# A nanobody against a DUF3842 domain-containing protein from Bacillota

Target sequence: MSILVVDGMGGGLGAQIIMQTRNLMPEREIIAAGTNSTATTNMVKAGATKGATGVNAIKVCLRNAECIIGPLGIILADAMLGEITPEIACLIGSATMPKVLVPVSHKDIDIIGLQENLTMSDLIKKAVKKVKEKVEKS

Starting nanobody: QVQLVESGGGLVQAEGSLRLSCLVSGDTDGFYNVGWYRQAPGKQREFVARIFADGSANYADSVRGRFTISKDNSKKTLYLQMGSLQPEDTAVYYCRLYSLSGYWGQGTQVTVSS

Predicted starting complex, target first:
Amino acid sequence: MSILVVDGMGGGLGAQIIMQTRNLMPEREIIAAGTNSTATTNMVKAGATKGATGVNAIKVCLRNAECIIGPLGIILADAMLGEITPEIACLIGSATMPKVLVPVSHKDIDIIGLQENLTMSDLIKKAVKKVKEKVEKS
Amino acid sequence: QVQLVESGGGLVQAEGSLRLSCLVSGDTDGFYNVGWYRQAPGKQREFVARIFADGSANYADSVRGRFTISKDNSKKTLYLQMGSLQPEDTAVYYCRLYSLSGYWGQGTQVTVSS
């Protein structure tokens, strides 16, 4: 069983997530699934255990994921300049394991209840702690 | 093709020390993140230590303070300095290259006698 990190574009947020995950949960396998090879490579360099690219890789990696983590856009069709295809968004959004999503800005989406004044670093810390809670609860 | 070859294992008395080496050869995606795992008889393979491209390292709680991981990027070689060895450290030790494909060595036996 693994923690699945999904990201696109340059993989920057995914890489930050992985750096904190690897330190908090050093015994866990971390799989990086990028929508493109640059994102995947950058996430593996950040400390993911293995990586794979593309929609079918995401589909296969979901089968053994304990928890999914990534930017909110991974469940939003056409996010990341189209790198998040409707198929990818559907696969992730309909999967039955826990999902922890970091709320990055998106022009057409307001999320009620977010705490003000949180930095991206703060959000990633909270997200990784939530992943730990999810994977250790079972 | 990528090969990871461990060396330095053997028989040692309790409280002794060993230094393991792992030479990584072949056309890799890069020698960035590397680590050590071990497998004792009848148990699952477990994480021991890992060193990242930025030089930081993680250790399993069972070896923290006793083992030190290091690497030499120019030689593409991973090391594990094991001190204060105990019988429960007896295992086959595997090196791992974290890459897109992921690679494992074939392992080296460490046996700690009382």

The site on the target spans two helical patches (R22 and N23; T40, T41 and V44 to A46), the loop residues P26, E27, E29 and G47 to T49, and the strand residues K50 and G51. Both chains are numbered sequentially, so nanobody positions do not follow an antibody numbering scheme. All structures and effects described here come from computation, and none has been measured experimentally.

In the starting model, the binder's CDR1 packs Y32 on target K45, while N33 hydrogen-bonds to the backbone of V44 and K45. CDR2 surrounds target R22: F52 packs on it, D54 forms a salt bridge and S56 adds a hydrogen bond. Binder R50, N58 and the framework residue F47 gather around target P26. In CDR3, R96 pairs with target E29 and L100 rests on target V44.

Each trial mutates the parent sequence, meaning the best design up to that point, and is compared with it.

## The binder's aromatic residues at R22 and K45

Trial 1 makes the mutation F52L, which is predicted to be severely damaging. In the parent, the CDR2 phenylalanine packs on target R22 and G47, whereas the variant cannot be placed on the target with confidence. Leucine offers neither a flat face nor a charge to the arginine, so hydrophobicity alone seems insufficient here.

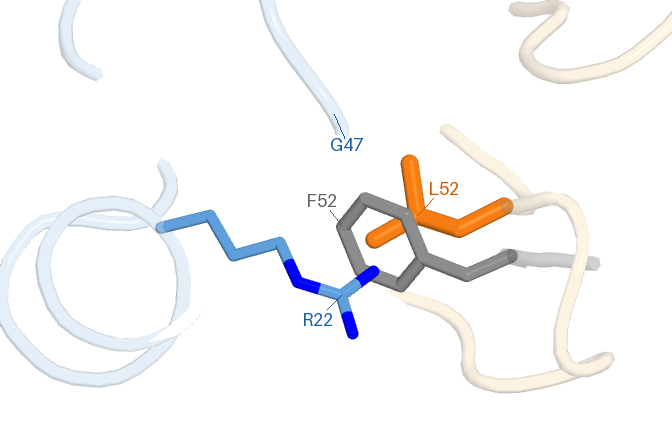
F52L beside target R22 and G47, with the old side chain in gray, the new one in orange and target residues in blue. The close-ups each come from a single predicted structure, whose polar contacts are dashed; the text goes by what most predictions agree on, which may be fewer bonds.

Trial 2 combines Y32N with Y98D, and the predicted effect is negative. Binder Y32 normally lies against target K45, and Y98 in CDR3 only grazes V44, A48 and T49. Both rings give way to short polar side chains, and no reliable complex emerges. Lost packing is a plausible cause, but the two mutations cannot be separated.

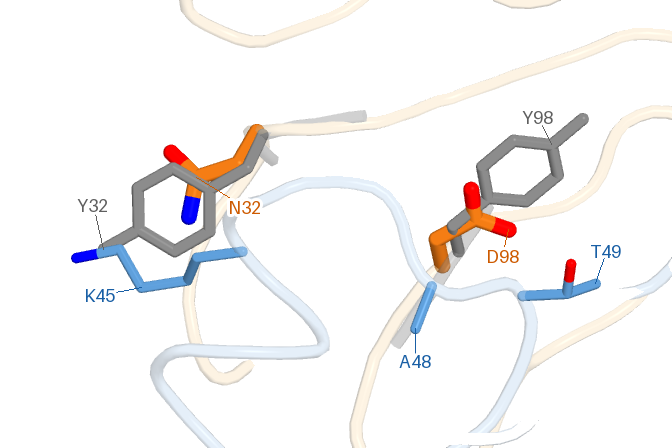
Y98D and Y32N, shown with target K45, A48 and T49.

In trial 3, F52Y and N58I together are predicted to weaken binding. Tyrosine keeps the ring that meets target R22 and G47 but adds a hydroxyl. Isoleucine replaces an asparagine that hydrogen-bonds to target N23 and packs on P26. The variant's position is uncertain, and either the hydroxyl or the branched side chain might fit poorly.

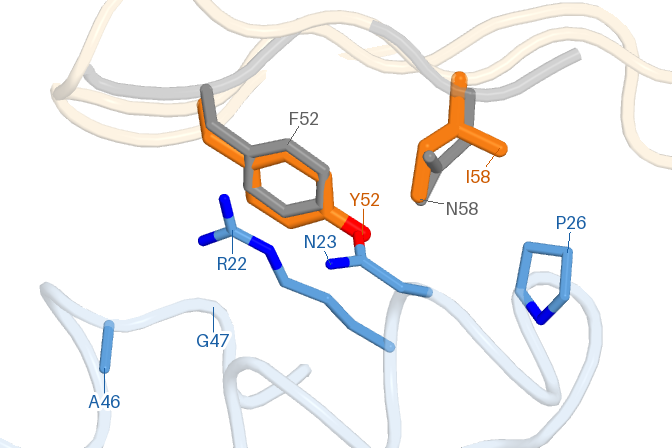
F52Y and N58I near target R22, N23, P26, A46 and G47.

## CDR3 and CDR1 around V44

Trial 4 pairs Y32N with S99R and is predicted to be highly damaging. The binder again gives up the ring on target K45, and a long, positive side chain replaces a serine that brushes V44, T49, K50 and G51. No dependable model results. Crowding or repulsion from target K50 could contribute, although Y32N shares the suspicion.

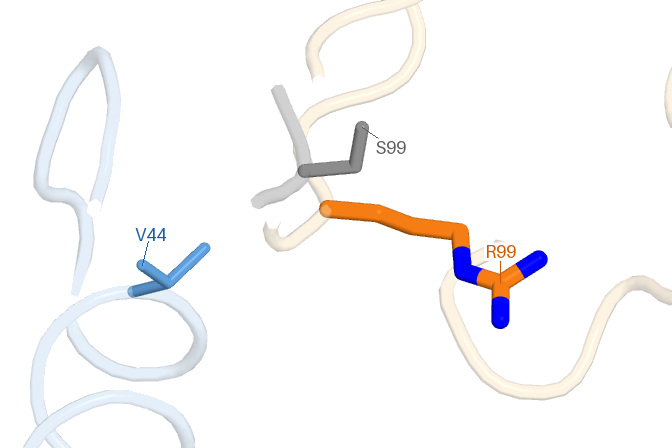
S99R next to target V44.

For Y98W, in trial 5, the predicted effect is strongly negative. The parent's tyrosine makes only glancing contact with target V44, A48 and T49, yet the tryptophan variant has no convincing binding mode. This suggests that the space, whether against the target or within the binder, cannot take a larger ring.

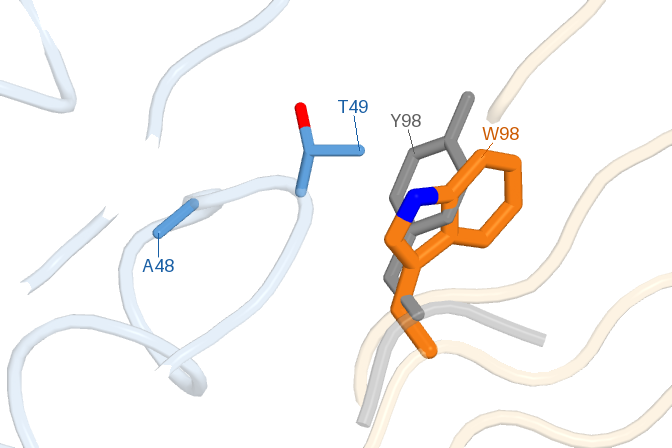
Y98W alongside target A48 and T49.

Trial 6 introduces R96H and L100I, a pair predicted to weaken binding. Histidine is shorter than arginine and mostly neutral, so it is unlikely to preserve the salt bridge to target E29. Isoleucine moves the branch point of the side chain that packs on target V44. With no trustworthy structure for the variant, either change could be responsible.

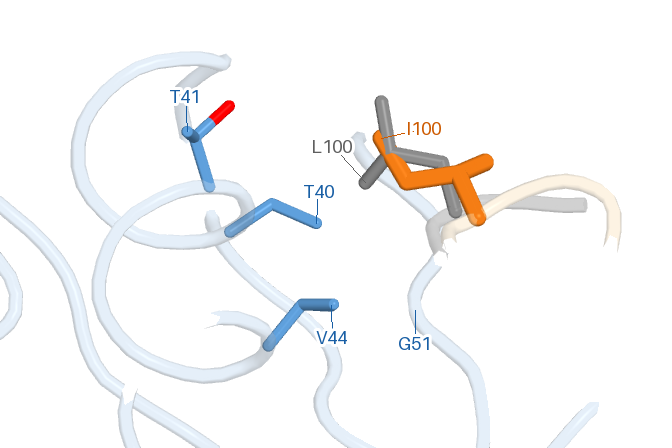
L100I with target T40, T41, V44 and G51.

Trial 7, L100F with G102S, is predicted to be advantageous. Where leucine packs only on target V44, phenylalanine also reaches T40, T41 and G51, and its backbone hydrogen-bonds to that of G51. Binder S102 lightly touches T49 and K50, where glycine has no steady contact, and Y98 now packs on T49. The ring's broader coverage of the helix looks like the main gain, though neither mutation is tested alone. Both enter the parent sequence.

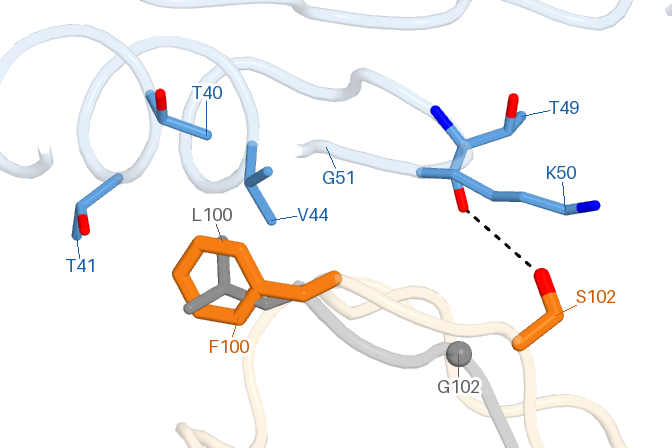
L100F and G102S against target T40, T41, V44, T49, K50 and G51.

Trial 8 applies Y98F and S99T, which are predicted to be tolerated, with no real change. Phenylalanine packs on target T49 as tyrosine does, and threonine keeps serine's light contact with V44, T49, K50 and G51. The hydroxyl at position 98 appears dispensable, and position 99 seems to have room for a methyl group. The parent is retained.

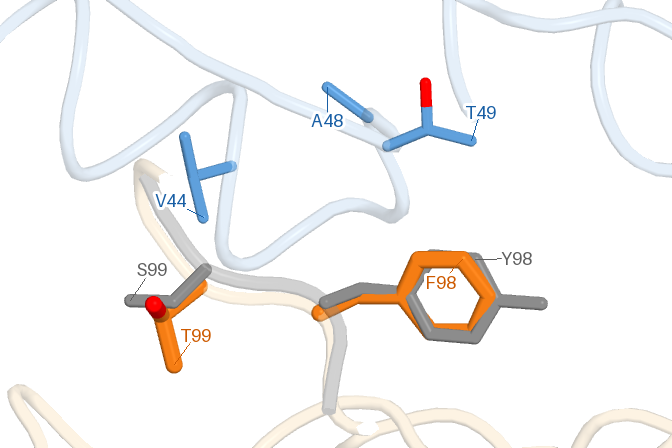
S99T and Y98F near target V44, A48 and T49.

Trial 9 combines N33I and S99G and is predicted to weaken binding greatly. Isoleucine cannot reproduce the asparagine side chain's hydrogen bond to the backbone of target V44. Glycine removes a small contact and may make CDR3 more flexible. The complex is no longer modelled with confidence, and this trial cannot apportion the loss.

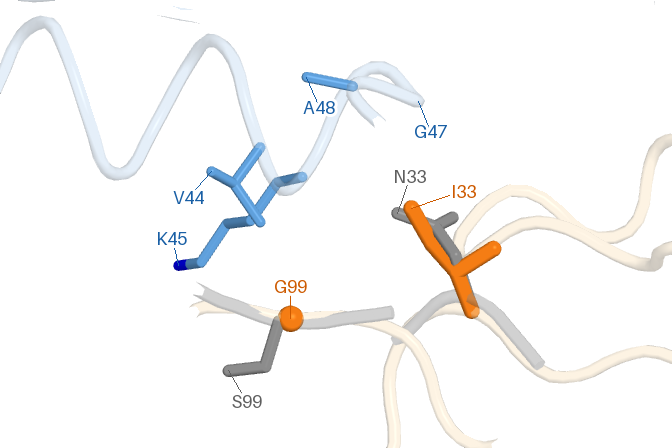
N33I and S99G with target V44, K45, G47 and A48.

The predicted effect of V34M, in trial 10, is neutral. Neither side chain at this CDR1 position makes lasting contact with the target, which probably explains the indifference. The parent keeps its valine.

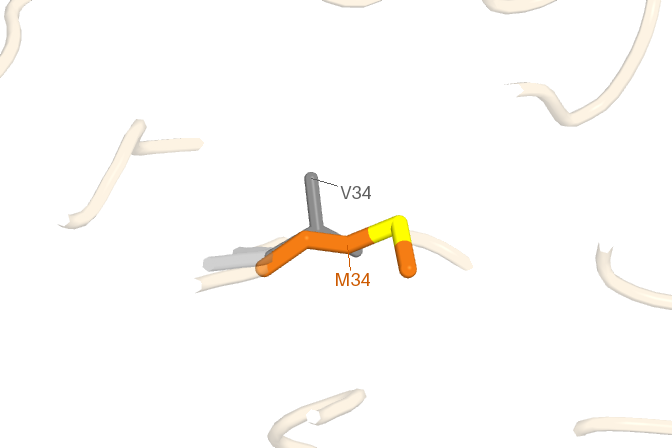
V34M, with no target residue close enough to be drawn.

## CDR2 beside R22 and P26

Trial 11 makes N58G, which is predicted to strengthen binding substantially. In the current parent, the asparagine packs on target P26 and hydrogen-bonds to the backbone of R22. Glycine scarcely touches P26, but its neighbours rearrange. Binder F47 packs on P26, R50 moves its hydrogen bond from the backbone of target P26 to that of G47, and F52 loses its contact with G47.

Removing the side chain may let this face of the nanobody settle more comfortably, so a residue that makes a hydrogen bond is not necessarily worth keeping. N58G is carried forward.

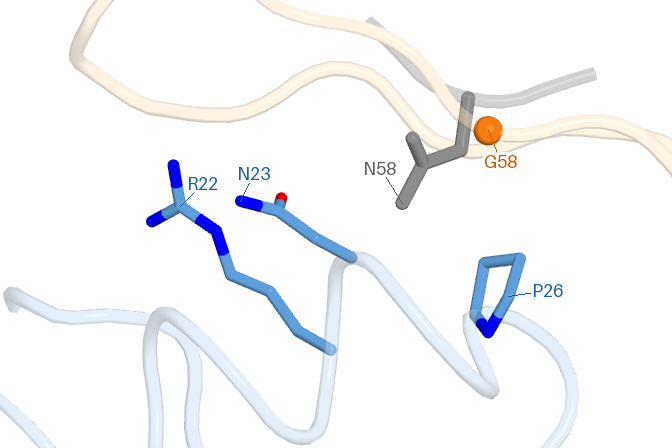
N58G beside target R22, N23 and P26.

In trial 12, A57T with Y98F is predicted to be tolerated, leaving the design about level. Binder position 57 has no steady target contact with either residue, and phenylalanine at 98 again preserves the packing on T49. Binder F52 regains contact with target G47, without evident benefit. Neither mutation is kept.

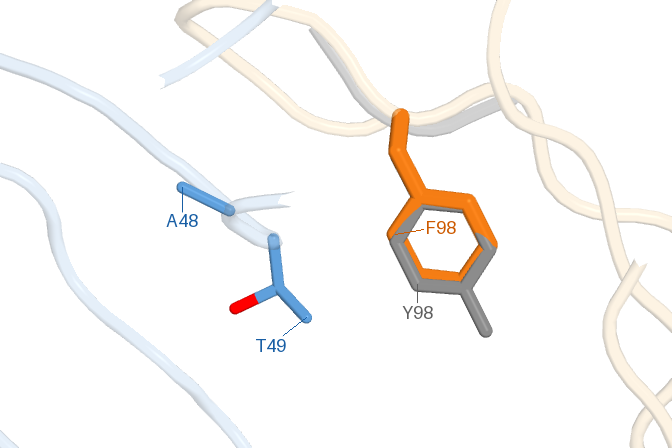
Y98F next to target A48 and T49.

Trial 13 brings F52D and Y59I, and the predicted effect is positive. Aspartate still packs on target R22 and adds a salt bridge, while position 59 only skims P26 before and after. Binder R50 now packs on R22 and P26, bringing two positive charges close together. The hydrogen bond from binder S56 to R22 disappears, as does the packing of F100 on G51.

A carboxylate suits the target's arginine and may also offset its repulsion from R50. That would explain why aspartate can replace the ring when leucine cannot, although the parent has changed since trial 1 and Y59I may contribute. Both mutations join the parent sequence.

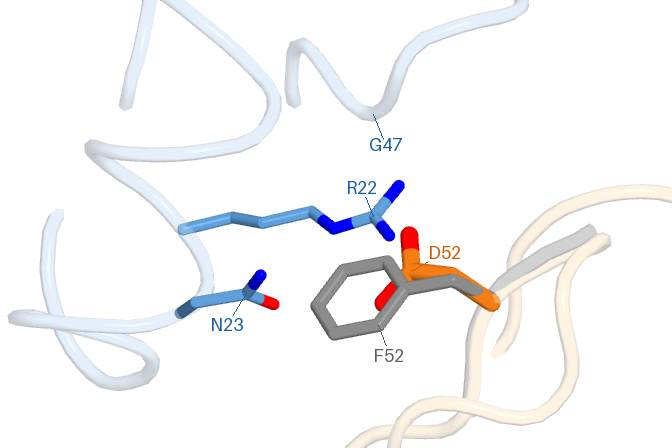
F52D with target R22, N23 and G47.

## CDR1 and CDR3 along V44 to G51

Trial 14, S99M, is predicted to be very damaging. Serine sits lightly against target V44, T49, K50 and G51, and with methionine no reliable arrangement is found. Taken with the threonine and arginine variants, this suggests a tight space that excludes long side chains even when they are uncharged.

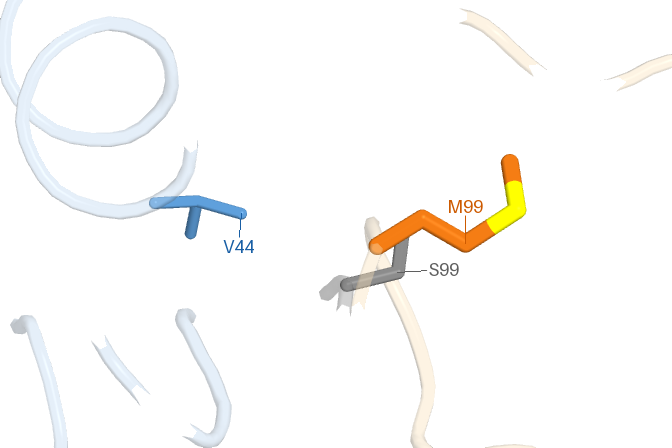
S99M laid onto the parent's pose, near target V44.

For Y32W with N33D, in trial 15, the predicted effect is sharply negative. Tryptophan enlarges the ring that packs on target K45. Aspartate matches asparagine in size but lacks the amide that can donate hydrogen bonds to the backbone of V44 and K45. The variant's placement is uncertain. A negative charge facing backbone carbonyls is a likely problem, though the larger ring may also interfere.

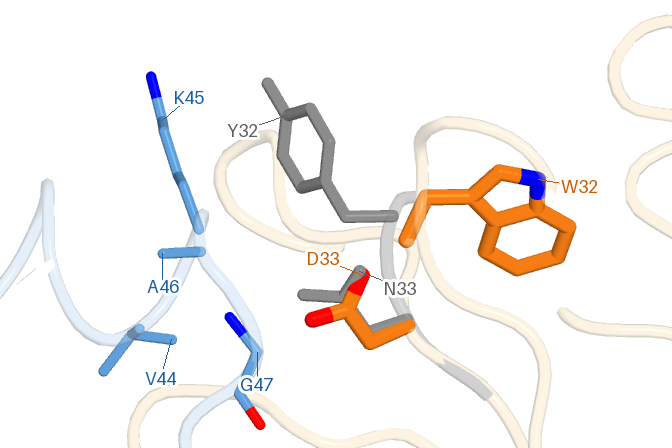
N33D and Y32W laid onto the parent's pose, with target V44, K45, A46 and G47.

Trial 16 tests N33L alone, and it is predicted to weaken binding drastically. Leucine has roughly asparagine's shape but cannot hydrogen-bond through its side chain to target V44 and K45, and no credible complex forms in the model. This isolates position 33 and supports the inference that its amide matters.

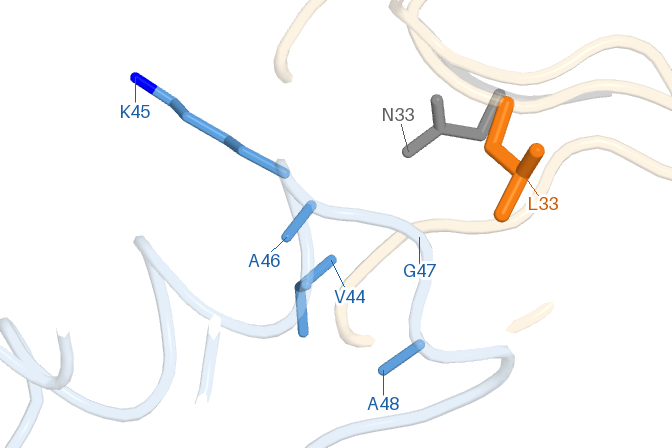
N33L laid onto the parent's pose, beside target V44 to A48.

Trial 17 makes Y98S, predicted to be heavily damaging. Serine keeps a hydroxyl but loses the ring that packs on target T49, and the variant cannot be positioned reliably. Since phenylalanine is tolerated and tryptophan is not, a six-membered ring appears to be the right size.

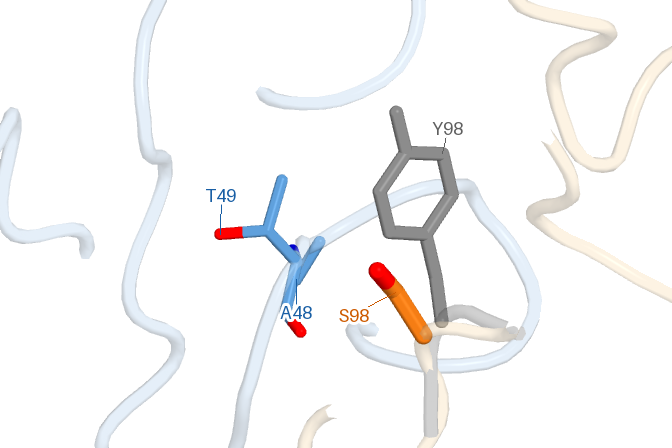
Y98S laid onto the parent's pose, near target A48 and T49.

## The resulting design

The best design is the one from trial 13, carrying F52D, N58G, Y59I, L100F and G102S. Its interface is modelled with confidence, and it is predicted to bind far better than the starting nanobody.

Final sequence: QVQLVESGGGLVQAEGSLRLSCLVSGDTDGFYNVGWYRQAPGKQREFVARIDADGSAGIADSVRGRFTISKDNSKKTLYLQMGSLQPEDTAVYYCRLYSFSSYWGQGTQVTVSS

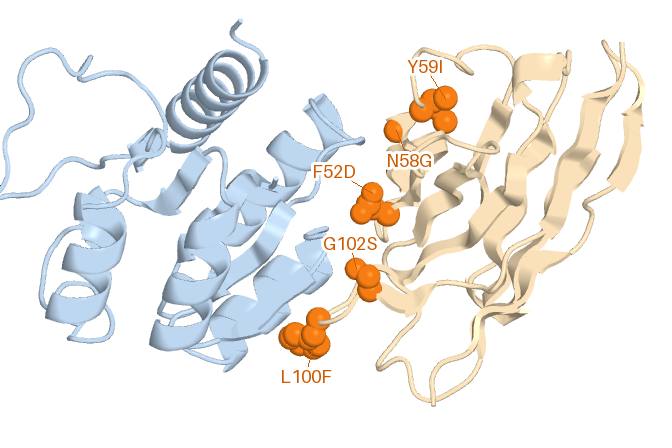
The whole final complex, with the target in pale blue, the binder in pale orange and the side chains that differ from the start as orange spheres.

## What this target wants

Around target R22, the predictions favor acidic partners at binder positions 52 and 54, with glycine at 58 and with F47 and R50 packing on P26. The other end of the site favors phenylalanine at 100, covering target T40, T41 and V44 while its backbone pairs with G51. The evidence for D52 and F100 comes from paired mutations, whereas G58 is tested alone.

Between these patches, the predictions favor asparagine at 33 for the backbone of target V44 and K45, tyrosine or phenylalanine at 98 against T49, and serine or threonine at 99. Y32 on target K45 and R96 opposite E29 are sensible to keep, though neither is changed in isolation. The predictions argue against leucine at 52, loss of the amide at 33, a much larger or smaller residue at 98, and long side chains at 99. The substitutions tried away from the target, at 34 and 57, offer no predicted gain.